Editing a minibinder against ribosomal protein bS20

The target was small ribosomal subunit protein bS20 from Coprothermobacter proteolyticus: MANTISAERRIRLTKKETAYNRYWRTTMKTYVKRAKKAIESGDREAAEAAVLKAQSVIDKVAVKGVIHKNEAARRKSRLMKLFNQKFQ

The starting design was a 94-residue minibinder: HLSFAELSEEEKEEVEELVEELLKLLDKFREEKGEEEIDASSLKEFIAMVEAELGGNERVQGFLAFLREFAKDEDGVVEYEHQKEIIADFFFSQ

Here is the predicted structure of the unmutated complex.
């Protein structure tokens, strides 16, 4: 009985943190999506600006503790690779 | 803060009605803005709308405090459907 109540309380706390995390993960995904669209447009200057902004937001989201630094590094690397593939 | 599951049946009904009111306000807000995303500036406007319409409800004040923290960061932006999920998560997943 006590363990069941503790599990429910822990699930509740995780779900509340999930709303906070959902907000910031969604924000990050929006900036990554914008950067990918700018890359696909072929406008190098717009793409570079959008990529730099997305990388700044990825780092901010990691500082907030929403994603781990390893995830942030992987996301930034993949985005830069996509940019270089288009414009190199 | 009691989770939704720990509330009385009457309190659960109050929360459910509140969430319905919040979702109606969000739909109205989207129609007025004509946009698919809510950025930090629009979130401040939505907070003001909710305060004006529902600010007398103590359960709303916790949610507004939650949203105000997001609005402080000008980079915040969420799609309309994700904002609906955030509302539901805040009230039902506690």

The site lay along the target's helices. Its aromatic residues Y20, Y23, W24 and Y31, with nearby threonines, offered a surface for packing, while R22, K33, R34, K53, K60 and K64 supplied positive charge. The binder met it mainly with helix 3, an acidic loop, strand 2 and helix 4. All structures and outcomes here came from computed predictions, with no affinity measured.

Each variant was made from the working design, meaning the best so far. Edited positions always belong to the binder.

1. The first variant changed F to P at position 70 and S to G at position 93. F70, in helix 3, rested against target Y20, Y23 and W24, while loop residue S93 grazed target K15 and K16. Honestly, the prediction looked like a large step backward. No reliable pose emerged. Proline may have disrupted the helix while removing aromatic packing, though the glycine could have contributed.

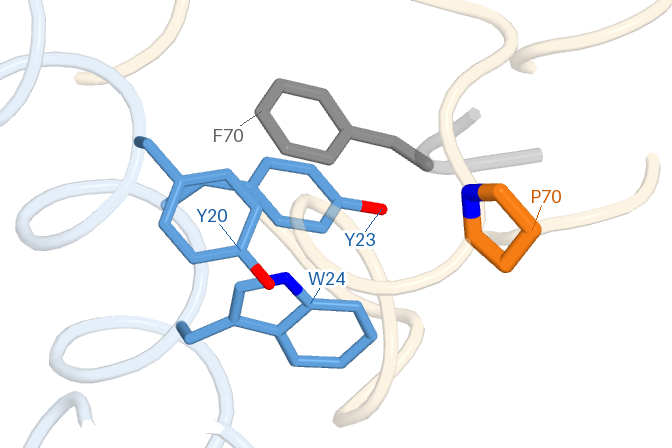
F to P at position 70, overlaid on the earlier pose near target Y20, Y23 and W24, with the old side chain gray, the new one orange and target residues blue. These views use one predicted model apiece and draw its polar contacts as dashes; the description keeps to bonds found in a majority of the models.

2. Next came D to V at position 73 and E to F at position 85. Loop residue D73 touched target W24 and formed salt bridges with K60 and K64; E85, in helix 4, paired with target R22. Following these edits, predicted binding was sharply reduced. The binder could not be placed confidently, plausibly because two acids facing positive charges had become hydrophobic.

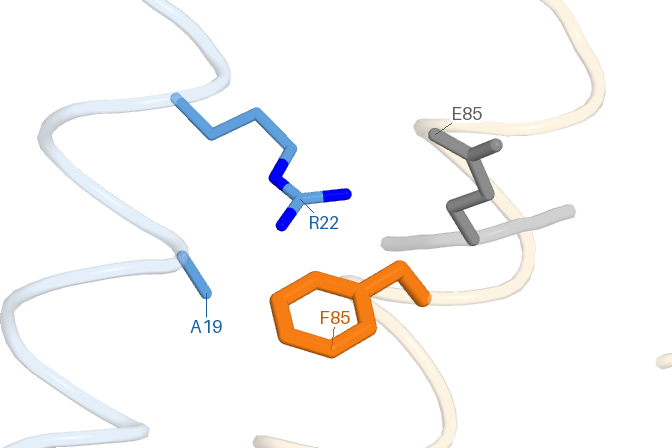
E to F at position 85, with target A19 and R22.

3. Strand 2 received V to Q at position 77 and V to Y at position 78. V77 made a backbone hydrogen bond to target T27 and lay against T30 and Y31, while V78 touched target Y23 and T26. According to the structural model, the pair greatly decreased binding. There was no dependable pose to inspect, but larger side chains may have crowded a closely fitting strand.

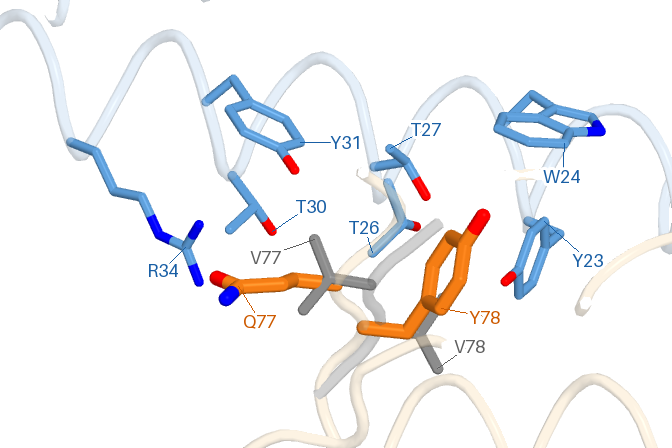
V to Q at position 77 and V to Y at position 78, overlaid on the earlier pose near target Y23, T26, T27, T30 and Y31.

4. V to Q at position 77 returned, now with S to E at position 3. V77 sat by target T27, T30 and Y31; loop residue S3 had no lasting contact. As for this pair, the binder ended up with worse predicted binding. E3 reached target I11 and formed a salt bridge with K15, while Q77 kept the valine's contacts, touched target R34 and added a backbone hydrogen bond to T30. These gains did not explain the decline.

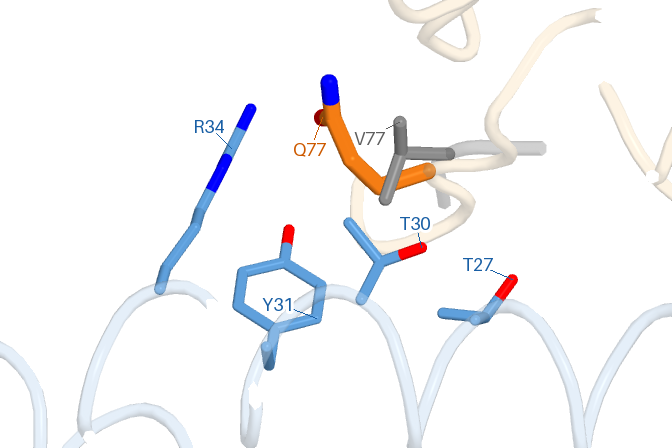
V to Q at position 77, with target T27, T30, Y31 and R34.

5. Two loop serines changed, S to D at position 8 and S to E at position 93. S8 had no regular partner, and S93 only brushed target K15 and K16. The edits appeared detrimental to modelled binding. Neither acid settled against the target, and the pose shifted. Extra negative charge was apparently not enough to help, even against so basic a surface.

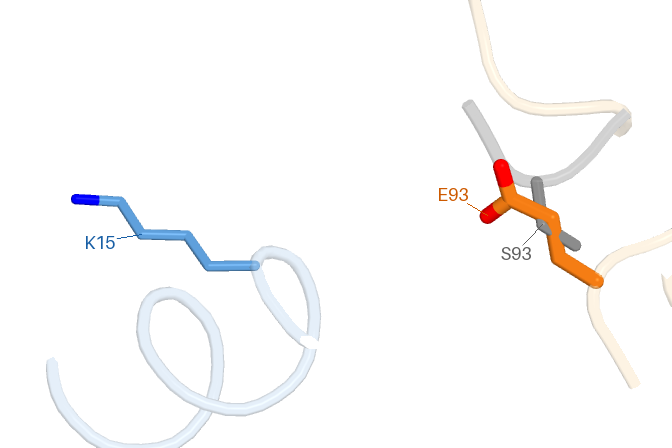
S to E at position 93, with target K15.

6. Helix 4 took H to L at position 82 and E to V at position 85. H82 touched target T26, and E85 lay against target R22 in a salt bridge. Compared with the working design, this variant was predicted to reduce affinity. L82 reached both R22 and T26, but V85 hardly met R22. Elsewhere, binder F66, F70 and V77 lost contact with target Y20, W24 and Y31, respectively, suggesting that the edits had loosened the wider fit.

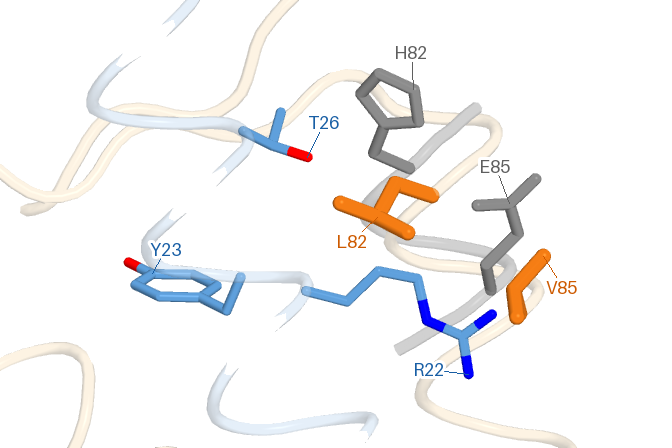
H to L at position 82 and E to V at position 85, with target R22, Y23 and T26.

7. This variant combined F to L at position 70 with D to L at position 73. F70 covered target Y20, Y23 and W24, and D73 touched W24 and paired with target K60 and K64. Frankly, the computed result looked like a major setback. No trustworthy pose was found. Leucine cannot replace the aspartate's salt bridges, a likely cost, although the two edits could not be separated.

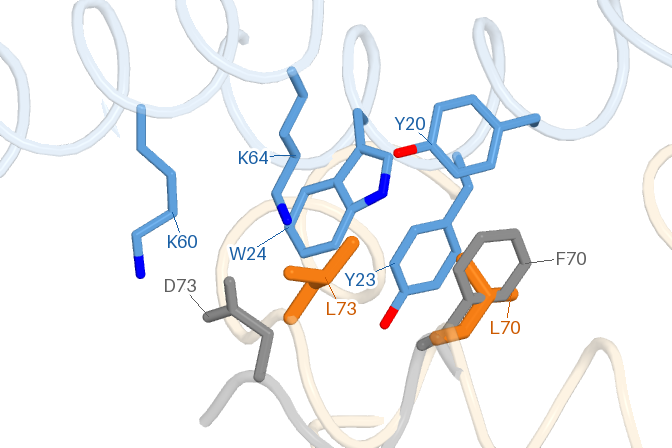
F to L at position 70 and D to L at position 73, overlaid on the earlier pose near target Y20, Y23, W24, K60 and K64.

8. D to Q at position 73 came with V to F at position 78. D73 engaged target W24, K60 and K64, and V78 leaned on target Y23 and T26. After these edits, predicted binding was much weaker. The binder adopted a different pose in which neither new residue kept hold of the target. Lost charge in the loop, added bulk on the strand, or both may have dislodged it.

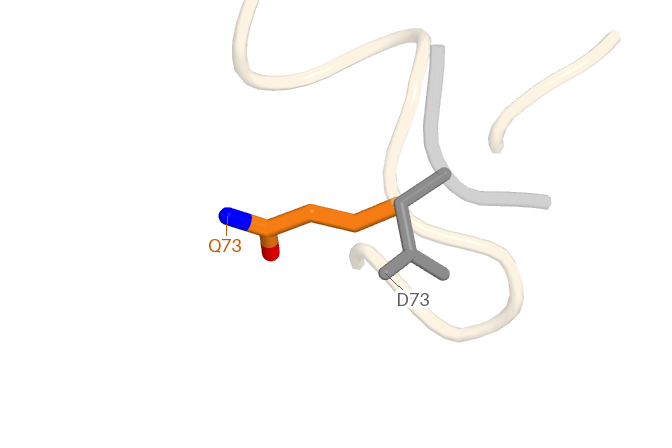
D to Q at position 73, with the old binder overlaid on the new pose and no target residue near enough to draw.

9. In helix 4, E to Q at position 85 accompanied A to K at position 88. E85 had packing and a salt bridge with target R22, whereas A88 had no consistent contact. According to the structural model, the edits increased binding, and both entered the working design. Q85 still lay against R22 without the salt bridge, K88 found no steady partner, and binder D89 gained contact with target T18. The helix may have settled more favorably, but neither edit could be credited alone.

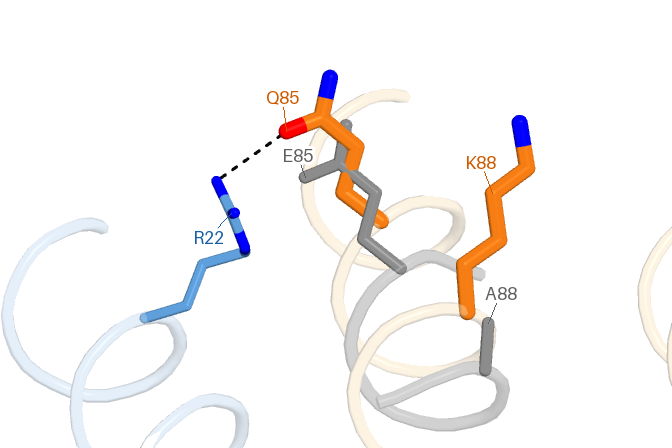
E to Q at position 85 and A to K at position 88, with target R22.

10. The next edits were E to G at position 6 and F to Y at position 70. Loop residue E6 made no stable contact, while F70 met target Y20, Y23 and W24. With these edits, the binder ended up binding worse in the prediction. Y70 retained Y23 and W24 but lost Y20, and G6 stayed unengaged. The added hydroxyl perhaps displaced the ring, though glycine's flexibility could also have mattered.

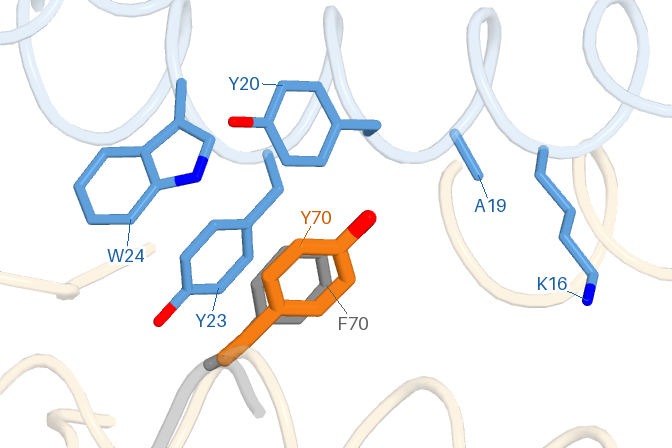
F to Y at position 70, with target K16, A19, Y20, Y23 and W24.

11. D to P at position 73 was paired with I to V at position 86. D73 bridged to target K60 and K64 beside W24; I86, in helix 4, nestled against target R22 and Y23. The combination appeared severely detrimental to computed binding. The pose was uncertain. Proline removed a charge and may have reshaped the loop, while the shorter valine may have left a gap.

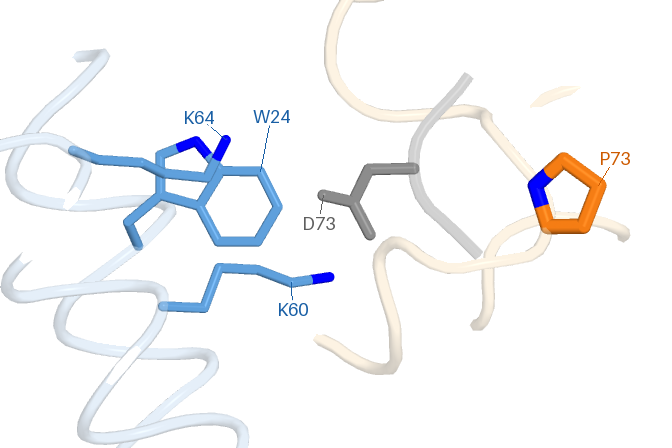
D to P at position 73, overlaid on the earlier pose near target W24, K60 and K64.

12. Two phenylalanines changed, F to I at position 70 and F to Y at position 90. F70 contacted target Y20, Y23 and W24, and F90, in helix 4, skimmed target A19. Compared with the working design, the pair was predicted to enhance affinity, and both edits were carried forward. I70 kept Y20 and Y23 but gave up W24, Y90 still only skimmed A19, and binder L43 now reached target Y23. The smaller isoleucine may have let helix 2, which carries L43, approach more closely, although Y90 could have shared the credit.

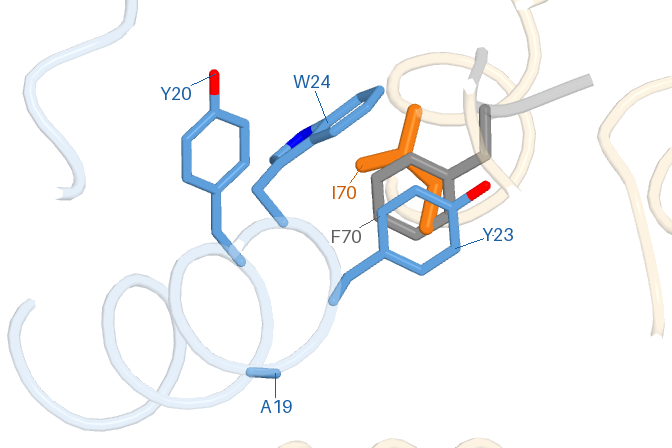
F to I at position 70, with target A19, Y20, Y23 and W24.

13. This variant made D to Y at position 73 and I to D at position 86. D73 lay against target W24 and K60, with salt bridges to K60 and K64; I86 touched target R22 and Y23. Honestly, it looked like a big step backward in predicted binding. No convincing pose remained. The likely trouble was an aromatic ring where lysines favored an acid, together with an acid where hydrophobic packing had been.

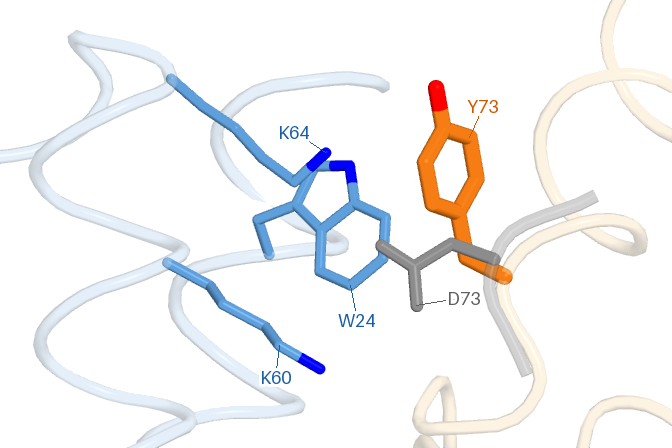
D to Y at position 73, with target W24, K60 and K64.

14. D to F at position 75 came with S to N at position 93. Loop residue D75 made a backbone hydrogen bond to target Y31 and salt bridges to K53 and K60, and S93 by now rested on target K15 and T18. Following the edits, modelled binding fell steeply. The binder's placement was unresolved, possibly because phenylalanine could not balance the two lysines.

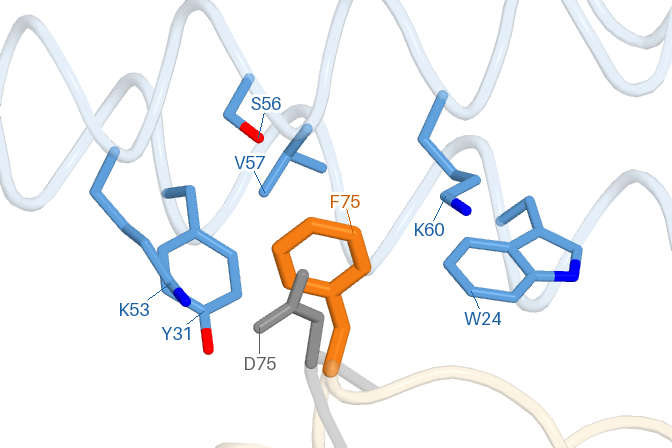
D to F at position 75, with target W24, Y31, K53, V57 and K60.

15. D to F at position 75 was then joined by H to D at position 82. D75 held target Y31, K53 and K60, and H82 touched target T26. According to the model, these edits decreased binding by a wide margin. F75 lay against target W24, K53, V57 and K60, but the salt bridges and hydrogen bond were gone. D82 kept T26, while binder L43 lost target Y23 and binder V78 lost T26. The new packing seemed a poor trade for the polar contacts, though D82 may have added to the cost.

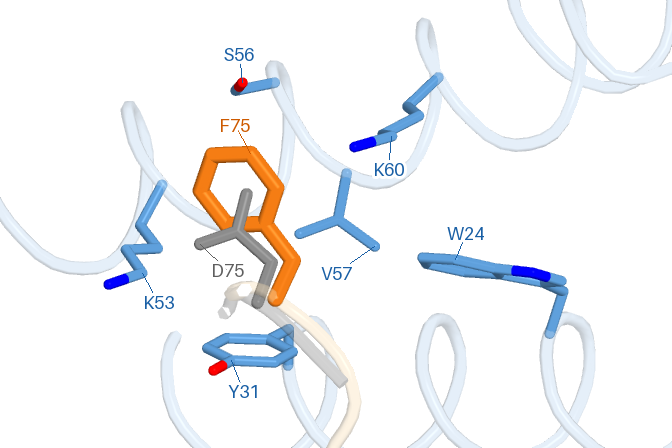
D to F at position 75, among target W24, Y31, K53, V57 and K60.

16. Neighboring loop residues received E to P at position 74 and D to F at position 75. E74 had no persistent contact, whereas D75 engaged target Y31, K53 and K60. As for this combination, the binder ended up with far worse predicted binding, and no pose could be trusted. Proline may have strained the loop, but three large declines with different companion edits pointed toward the replacement of D75.

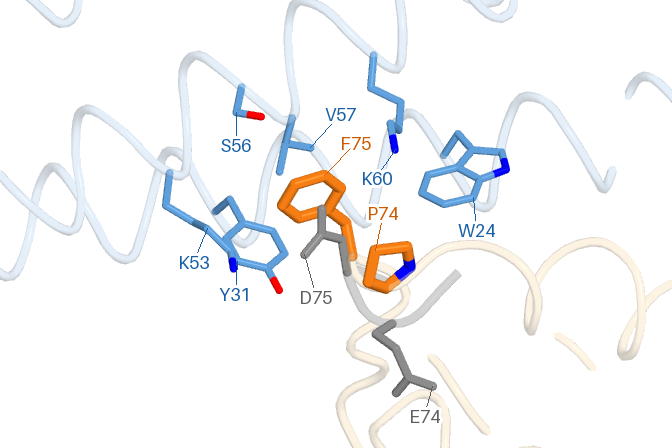
E to P at position 74 and D to F at position 75, with target W24, Y31, K53, V57 and K60.

17. V to W at position 78 was combined with S to Q at position 93. V78 touched target Y23 and T26, and S93 touched target K15 and T18. The edits appeared detrimental to predicted binding. W78 kept only Y23 and Q93 only T18, while binder L43 lost target Y23 and binder V77 lost its packing against target T30. The bulky tryptophan may have propped the strand away from the surface.

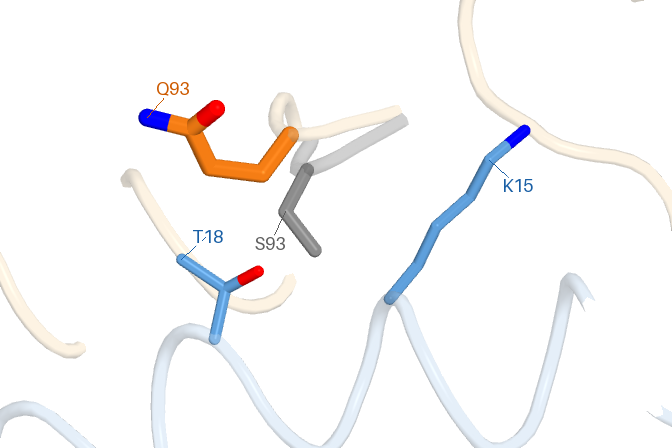
S to Q at position 93, with target K15 and T18.

The best design was variant 12, which carried F to I at position 70, E to Q at position 85, A to K at position 88 and F to Y at position 90. It was predicted to bind far better than the start, with a confidently modelled interface.

Its sequence was: HLSFAELSEEEKEEVEELVEELLKLLDKFREEKGEEEIDASSLKEFIAMVEAELGGNERVQGFLAFLREIAKDEDGVVEYEHQKQIIKDYFFSQ

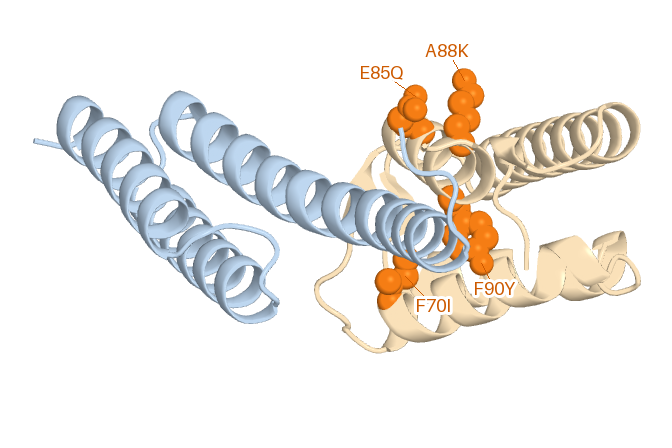
The whole final complex, with the target pale blue, the binder pale orange and side chains that differ from the start as orange spheres.

Against this target, the predictions favored hydrophobic packing flanked by well-placed acids, although paired edits left each single-position preference an inference. Binder D73 and D75 met target K53, K60 and K64, and every variant replacing either fared far worse. Binder E37, E79 and D89 paired with target R34, K33 and R22, respectively, but were never edited. At position 85, neutral glutamine sufficed to maintain packing with R22.

Around target Y20 and Y23, the favored binder used L43, F66, I70 and I86, with no ring required at position 70. Compact valines at 77 and 78 suited the stretch from target Y23 to Y31, where V77 also made backbone hydrogen bonds. The predictions argued against enlarging those valines, putting proline in helix 3 or the acidic loop, adding acids indiscriminately, and above all giving up that loop's two aspartates.